Engineer: A proline sits on one of the target's strands, with the nanobody's CDR2 and CDR3 both resting against it. The target is an ASCH domain-containing protein from the Bacteroidota/Chlorobiota group.

Target: METLDFETNWNGGKLNMDCFTTFRLHNPKKYAVGNSLIISLKGTPIKEAIIMQIKKVKLSEVNEFMAHIDTGYNREEFAKIVKKMYKNIENIENQDFDFMLLKTTRKIPTLFEKD

Starting nanobody: QVQLQESGGGLVQPGGSLRLSCAASGLIGSYYLMSWYRQAPGKERELVATTFSESDTKQYADSVKGRFTISRDNAKNTVSLQMNSLKPEDTAVYYCNLYDFTTRGIEEYWGQGTQVTVSS

This is the structural model for those sequences.
């Protein structure tokens, strides 16, 4: 089972929600509809989730809806965050990303803040 | 099928120390989460400390931070809880818990518990 790690619980705690989004560099081997992932926060597993939908997009195609629901930030700040996360990738504007909707399938008790 | 066995419980004076150990027998994956829980009489079971096989990150309940240390020996499939500066409120049955992240899903296991009593 593959792991999807988060350094922060974006958008005021999206990882506490039943359904949530993520935006990652395109990886069709790891990301496919129906795949289950272990969701980790700061290196600790917090839950299992299943990929419900994937939309392949370029950074230039991100709208205010996607940016706000994914991070709680507007498009401009979202783009800065993505460029920082992928600072070692040349020509980031031409790269494909997976915008994914995930659904929580099993929670793991943790010592992080809860809803 | 995994089985967990706790050891190291006992009676200790306030300010003393104990080291709990949890041995896992059977086949576990290389990808697992091990935790210590405790349950005092008349109270609900609570998560005390946790560690993940693929991370150096460890988490502790606020009530034990700075006093308890969780450690893991992957070669022996054991986890330990070093408990220092023990207080009467640490009196409880301590349980080892394991989540094994398998290709089929998450499998959860519990030990039988070991009693810790802190009394003057």
């Amino acid at each position: 089972m593959e792991t999807l790690d988060f350094e922060t619980n974006w958008n005021g705690g999206k990882l506490n929600m039943d359904c949530f989004t993520t935006f990652r560099l395109h990886n069709p081997k790891k990301y496919a509809v129906g795949n289950s992932l272990i969701i980790s926060l700061k290196g600790t597993p917090i839950k299992e989730a299943i990929i419900m939908q994937i939309k392949k997009v370029k950074l230039s195609e991100v709208n205010e809806f996607m940016a706000h629901i994914d991070t709680g930030y507007n498009r401009e700040e979202f783009a800065k965050i993505v460029k920082k996360m992928y600072k070692n990738i040349e020509n980031i504007e031409n790269q494909d990303f997976d915008f994914m909707l995930l659904k929580t399938t099993r929670k793991i008790p943790t010592l992080f803040e809860k809803d | 099928q995994v089985q967990l066995q706790e050891s190291g419980g006992g009676l200790v004076q306030p300010g003393g120390s104990l080291r709990l150990s949890c041995a896992a027998s059977g086949l576990i994956g290389s990808y697992y989460l091990m935790s210590w829980y405790r349950q005092a009489p008349g109270k609900e079971r609570e998560l005390v400390a946790t560690t993940f096989s693929e991370s150096d990150t460890k988490q502790y309940a606020d009530s034990v931070k700075g006093r308890f240390t969780i450690s893991r020996d992957n070669a022996k499939n054991t986890v330990s809880l070093q408990m220092n500066s023990l207080k009467p409120e640490d009196t409880a049955v301590y349980y080892c818990n394991l989540y094994d992240f398998t290709t089929r899903g998450i499998e959860e296991y519990w030990g039988q518990g070991t009693q810790v009593t802190v009394s003057s």

Numbering is sequential along each chain. What are we judging by?

Analyst: Structures and outcomes alike are computed, with no assay behind them. That proline is the target's Pro45, flanked in the site by Ile38 and Ile108, the charged Glu48 and Arg106, and several loop residues.

Engineer: What does the substitution of serine 55 to asparagine do in the binder's CDR2?

Analyst: It is predicted to be advantageous. Serine only grazes the target's Gly43, while the longer amide hydrogen-bonds to its backbone, a natural way to engage a residue without a side chain. This mutant becomes the running best.

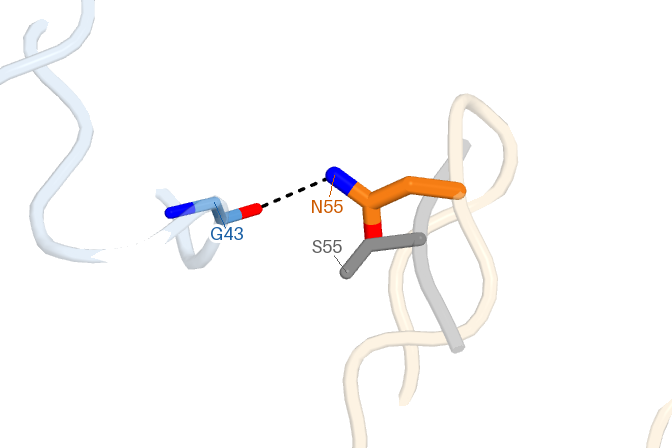
Serine 55 to asparagine beside target Gly43, with the old side chain gray, the new one orange and the target blue. Dashes in these pictures mark polar contacts in a single prediction; the discussion ignores those that don't recur across predictions.

Engineer: And isoleucine 106 to threonine, in CDR3?

Analyst: That scores above the running best and replaces it. Isoleucine packs against the target's Glu48 and Arg106, with a backbone hydrogen bond to the latter. Threonine makes backbone bonds to both and adds a side-chain bond to Glu48. A small hydroxyl residue probably suits this charged patch better than hydrocarbon does.

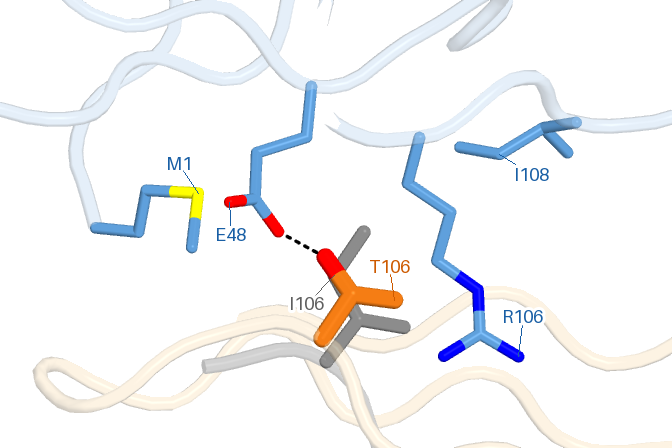
Isoleucine 106 to threonine, with target Met1, Glu48, Arg106 and Ile108.

Engineer: What about threonine 106 to arginine?

Analyst: The prediction is severely damaging. Threonine's hydrogen-bond network gives way to a complex that cannot be placed reliably. Arginine might pair with the target's Glu48, but its bulk and its charge near the target's Arg106 may outweigh that.

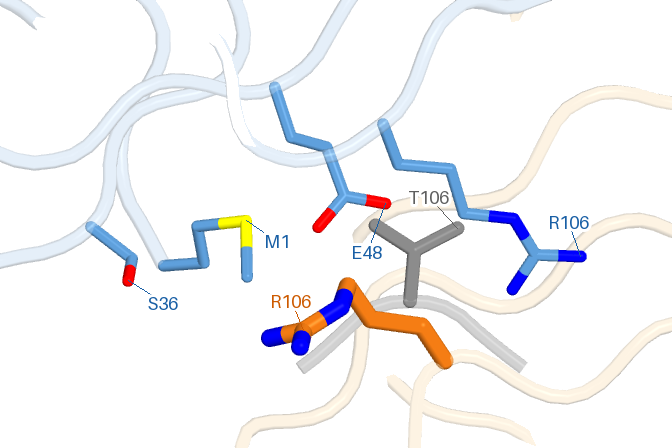
Threonine 106 to arginine, with target Met1, Ser36, Glu48 and Arg106.

Engineer: Next door, glycine 105 to asparagine?

Analyst: It is predicted to be tolerated, with no real gain, so glycine stays. Glycine brushes the target's Met1 and Glu48, and asparagine finds no lasting partner. Elsewhere, the binder's Tyr31 gains hydrogen bonds while some packing disappears, perhaps an even trade.

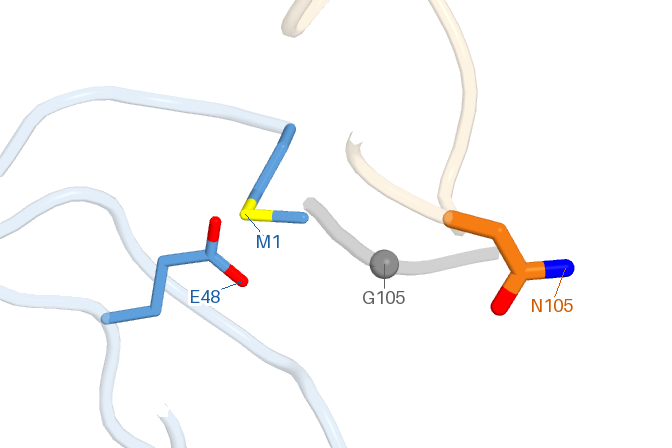
Glycine 105 to asparagine, with target Met1 and Glu48.

Engineer: In CDR1, how does leucine 33 to phenylalanine fare?

Analyst: Far below the running best. Leucine lies against the target's Pro45, whereas the mutant has no dependable binding mode. The ring may be too bulky for that space.

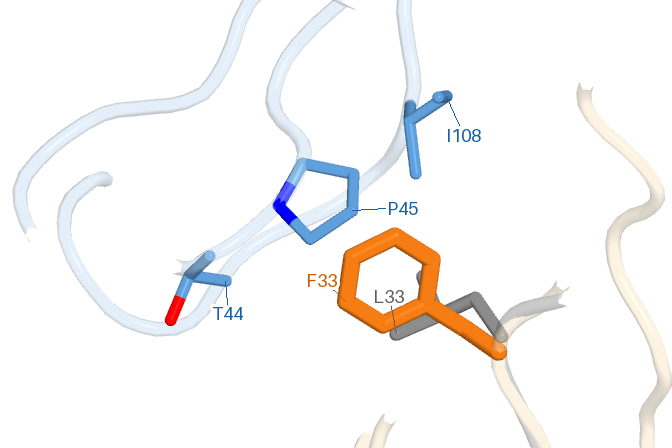
Leucine 33 to phenylalanine, overlaid on the earlier pose, with target Thr44, Pro45 and Ile108.

Engineer: Phenylalanine 52 to leucine, in CDR2?

Analyst: This substitution is predicted to be damaging. Phenylalanine touches the target's Thr3 and Pro45, and leucine keeps only Pro45. The binder's Leu33 also loses Pro45, and its Asn55 and Thr57 lose Gly43, suggesting that the ring helps seat its neighbors.

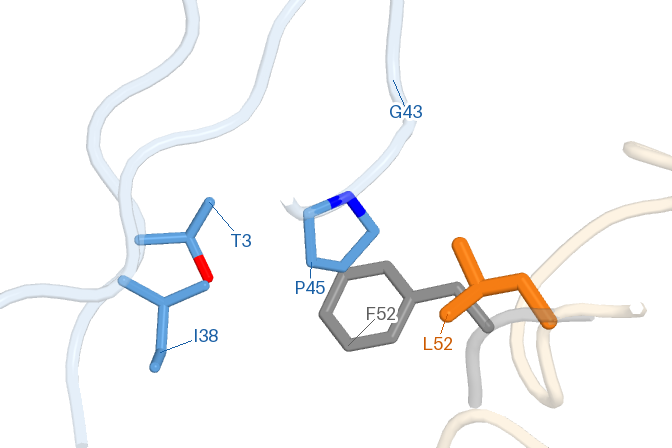
Phenylalanine 52 to leucine, with target Thr3, Ile38, Gly43 and Pro45.

Engineer: Glutamate 108 to aspartate, in CDR3?

Analyst: It scores far below the running best. Glutamate forms a salt bridge with the target's Arg106. Aspartate has the same charge but holds no stable contact, presumably because it is one carbon shorter. New bonds from the binder's Tyr99 to the target's Glu48 and Arg106 don't compensate.

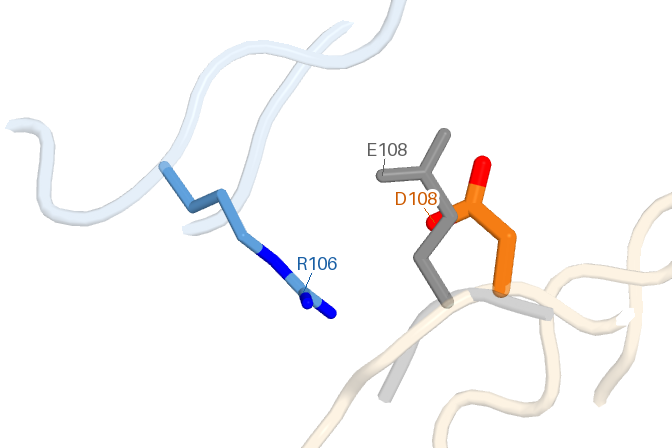
Glutamate 108 to aspartate, with target Arg106.

Engineer: Phenylalanine 101 to leucine, also in CDR3?

Analyst: Heavily damaging, by the prediction. The ring spans the target's Met1, Ile38, Pro45 and Ile108, and with leucine the docking becomes uncertain. Leucine is still hydrophobic, but probably covers this broad patch less well.

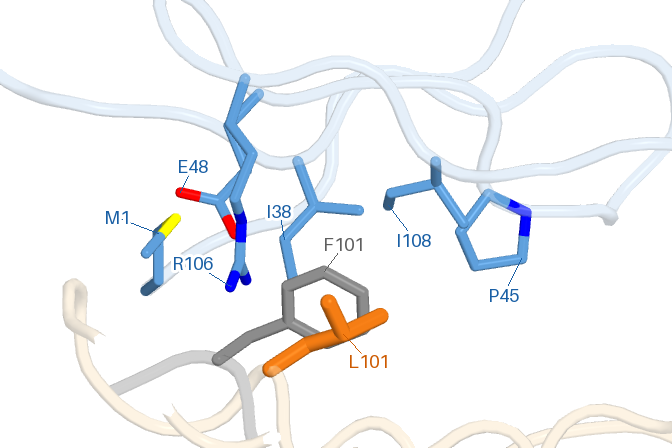
Phenylalanine 101 to leucine, with target Met1, Ile38, Pro45, Glu48, Arg106 and Ile108.

Engineer: How about phenylalanine 52 to isoleucine?

Analyst: This mutant scores below the running best. Like leucine, isoleucine keeps the target's Pro45 and gives up Thr3. The binder's Leu33 again leaves Pro45, and its Glu108 loses the salt bridge. A branched chain seems a poor stand-in for the flat ring.

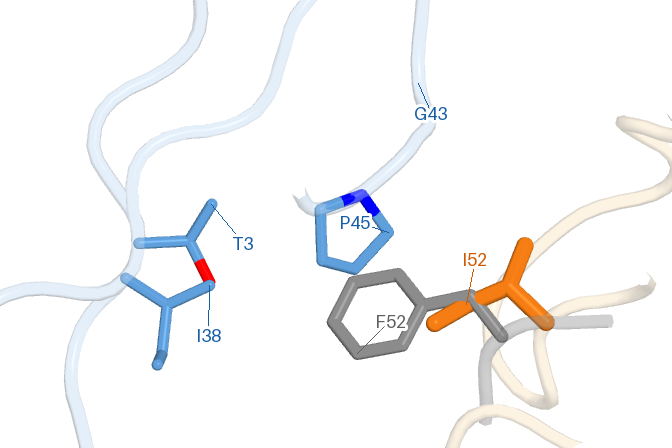
Phenylalanine 52 to isoleucine, with target Thr3, Ile38, Gly43 and Pro45.

Engineer: And phenylalanine 101 to arginine?

Analyst: It is predicted to be very damaging. The ring's packing is replaced by no trustworthy arrangement at all. Putting a charge among the target's Ile38, Pro45 and Ile108 is likely to be costly.

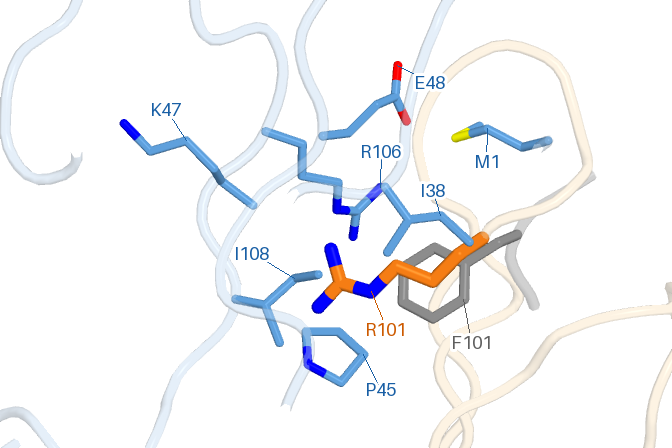
Phenylalanine 101 to arginine, overlaid on the earlier pose, with target Met1, Ile38, Pro45, Lys47, Glu48, Arg106 and Ile108.

Engineer: Tyrosine 31 to lysine, in CDR1?

Analyst: This one is predicted to be advantageous and becomes the running best. Tyrosine packs against the target's Met1, Thr3 and Ile38. Lysine keeps Ile38, hydrogen-bonds to the Met1 backbone and forms a salt bridge with Glu2. Its long stem and charged tip appear to suit a spot where hydrophobic surface meets an acidic residue. The binder's Phe52 loses the target's Thr3 here, so that contact seems dispensable.

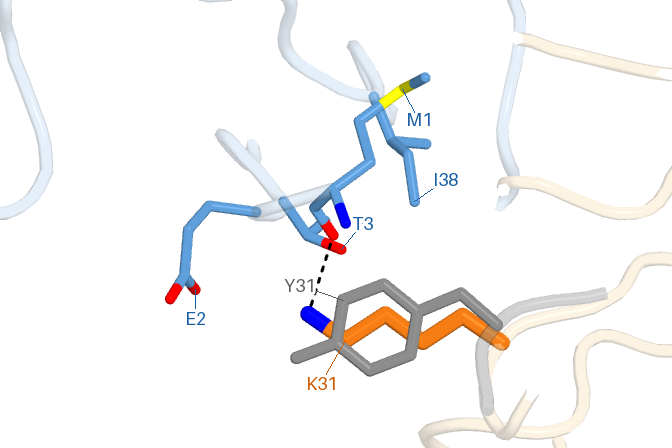
Tyrosine 31 to lysine, with target Met1, Glu2, Thr3 and Ile38.

Engineer: Threonine 102 to proline, in CDR3?

Analyst: The mutant scores about level with the running best and isn't kept. Either residue only skims the target's Met1, and the loop apparently accommodates proline's stiffness.

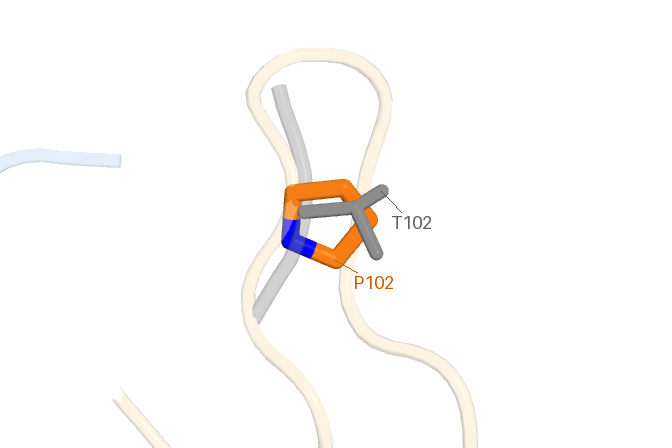
Threonine 102 to proline, with no target residue close enough to be drawn.

Engineer: Threonine 57 to valine, in CDR2?

Analyst: Tolerated, the prediction says, and threonine stays. Threonine rests on the target's Gly43 and Thr44, while the similarly shaped valine only brushes those and Lys42. The binder's Glu54 also loses a hydrogen bond to the target's Thr3. These contacts don't explain the unchanged result.

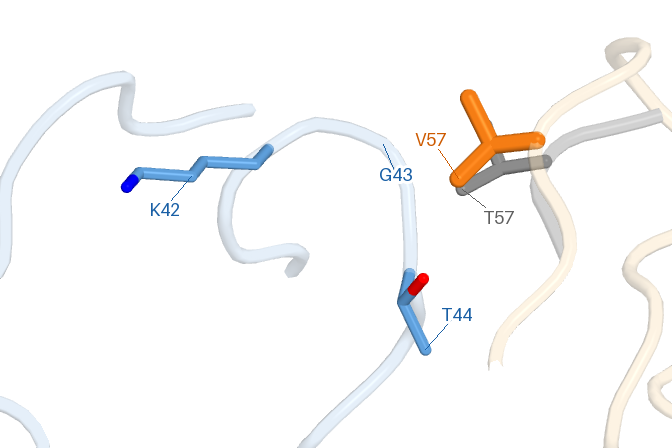
Threonine 57 to valine, with target Lys42, Gly43 and Thr44.

Engineer: What does phenylalanine 52 to valine give?

Analyst: A mutant far below the running best. Valine still touches the target's Pro45, but the binder's Leu33 loses it, Lys31 loses the target's Ile38, and Phe101 loses Met1. New CDR3 hydrogen bonds don't make up for this. Valine is the smallest replacement here and fares worst, which fits a need for bulk.

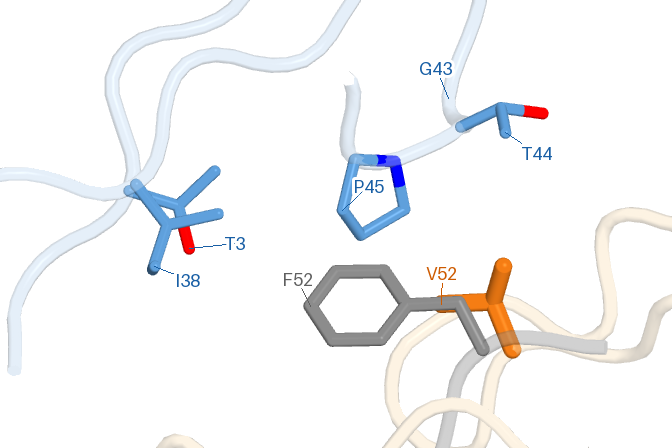
Phenylalanine 52 to valine, with target Thr3, Ile38, Gly43, Thr44 and Pro45.

Engineer: And phenylalanine 101 to leucine, now with the binder's Lys31 present?

Analyst: It is predicted to be damaging, though less severely than before. Leucine holds the target's Ile38, Pro45 and Ile108 but misses Met1, and the salt bridge from Lys31 to the target's Glu2 disappears. The ring's greater reach seems useful in both backgrounds.

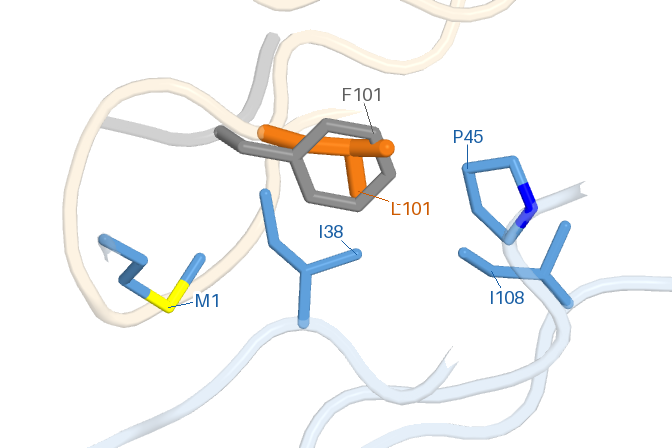
Phenylalanine 101 to leucine, with target Met1, Ile38, Pro45 and Ile108.

Engineer: Leucine 33 to tyrosine?

Analyst: That scores far below the running best. Where leucine packs on the target's Pro45, tyrosine hydrogen-bonds to that residue's backbone and reaches Ile108 and Leu111. However, the binder shifts, and its Lys31 loses Met1, Glu2 and Ile38. As with phenylalanine, the ring seems too large for the original fit.

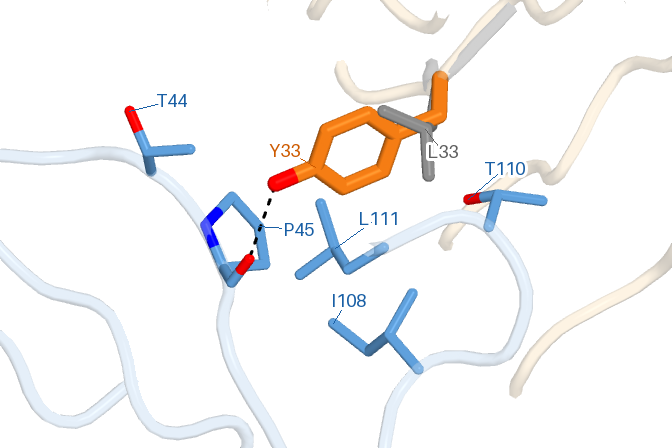
Leucine 33 to tyrosine, with the old binder overlaid on the new pose beside target Thr44, Pro45, Ile108, Thr110 and Leu111.

Engineer: Which design comes out best overall?

Analyst: The one carrying serine 55 to asparagine, isoleucine 106 to threonine and tyrosine 31 to lysine. It scores far above the start, with a confidently predicted interface.

Final nanobody: QVQLQESGGGLVQPGGSLRLSCAASGLIGSKYLMSWYRQAPGKERELVATTFSENDTKQYADSVKGRFTISRDNAKNTVSLQMNSLKPEDTAVYYCNLYDFTTRGTEEYWGQGTQVTVSS

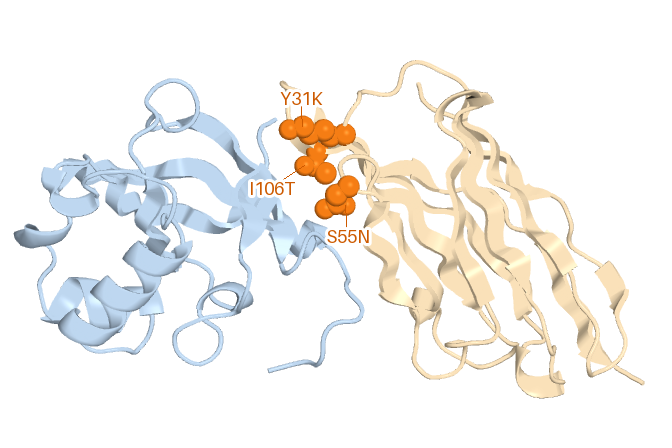
The final complex, with the target pale blue, the binder pale orange and side chains that differ from the start as orange spheres.

Engineer: So what does this target want from a binder?

Analyst: The predictions favor a hydrophobic center around the target's Pro45, with phenylalanine at binder positions 52 and 101 and the smaller leucine at 33. The binder's Leu47, Gln59 and Tyr99 cover the target's Ile108 to Phe112 stretch, though no substitution tests them.

Around that center, they favor polar side chains of the right length: Lys31 for the target's Glu2, Asn55 for its Gly43 backbone, Thr106 for its Glu48 and Arg106, and Glu108 for that same arginine. Binder positions 57, 102 and 105 accept the substitutions tried without gaining from them. The changes predicted to hurt, and so to avoid, are aromatic rings at 33, smaller aliphatic residues at 52 or 101, arginine at 101 or 106, and a shorter acid at 108.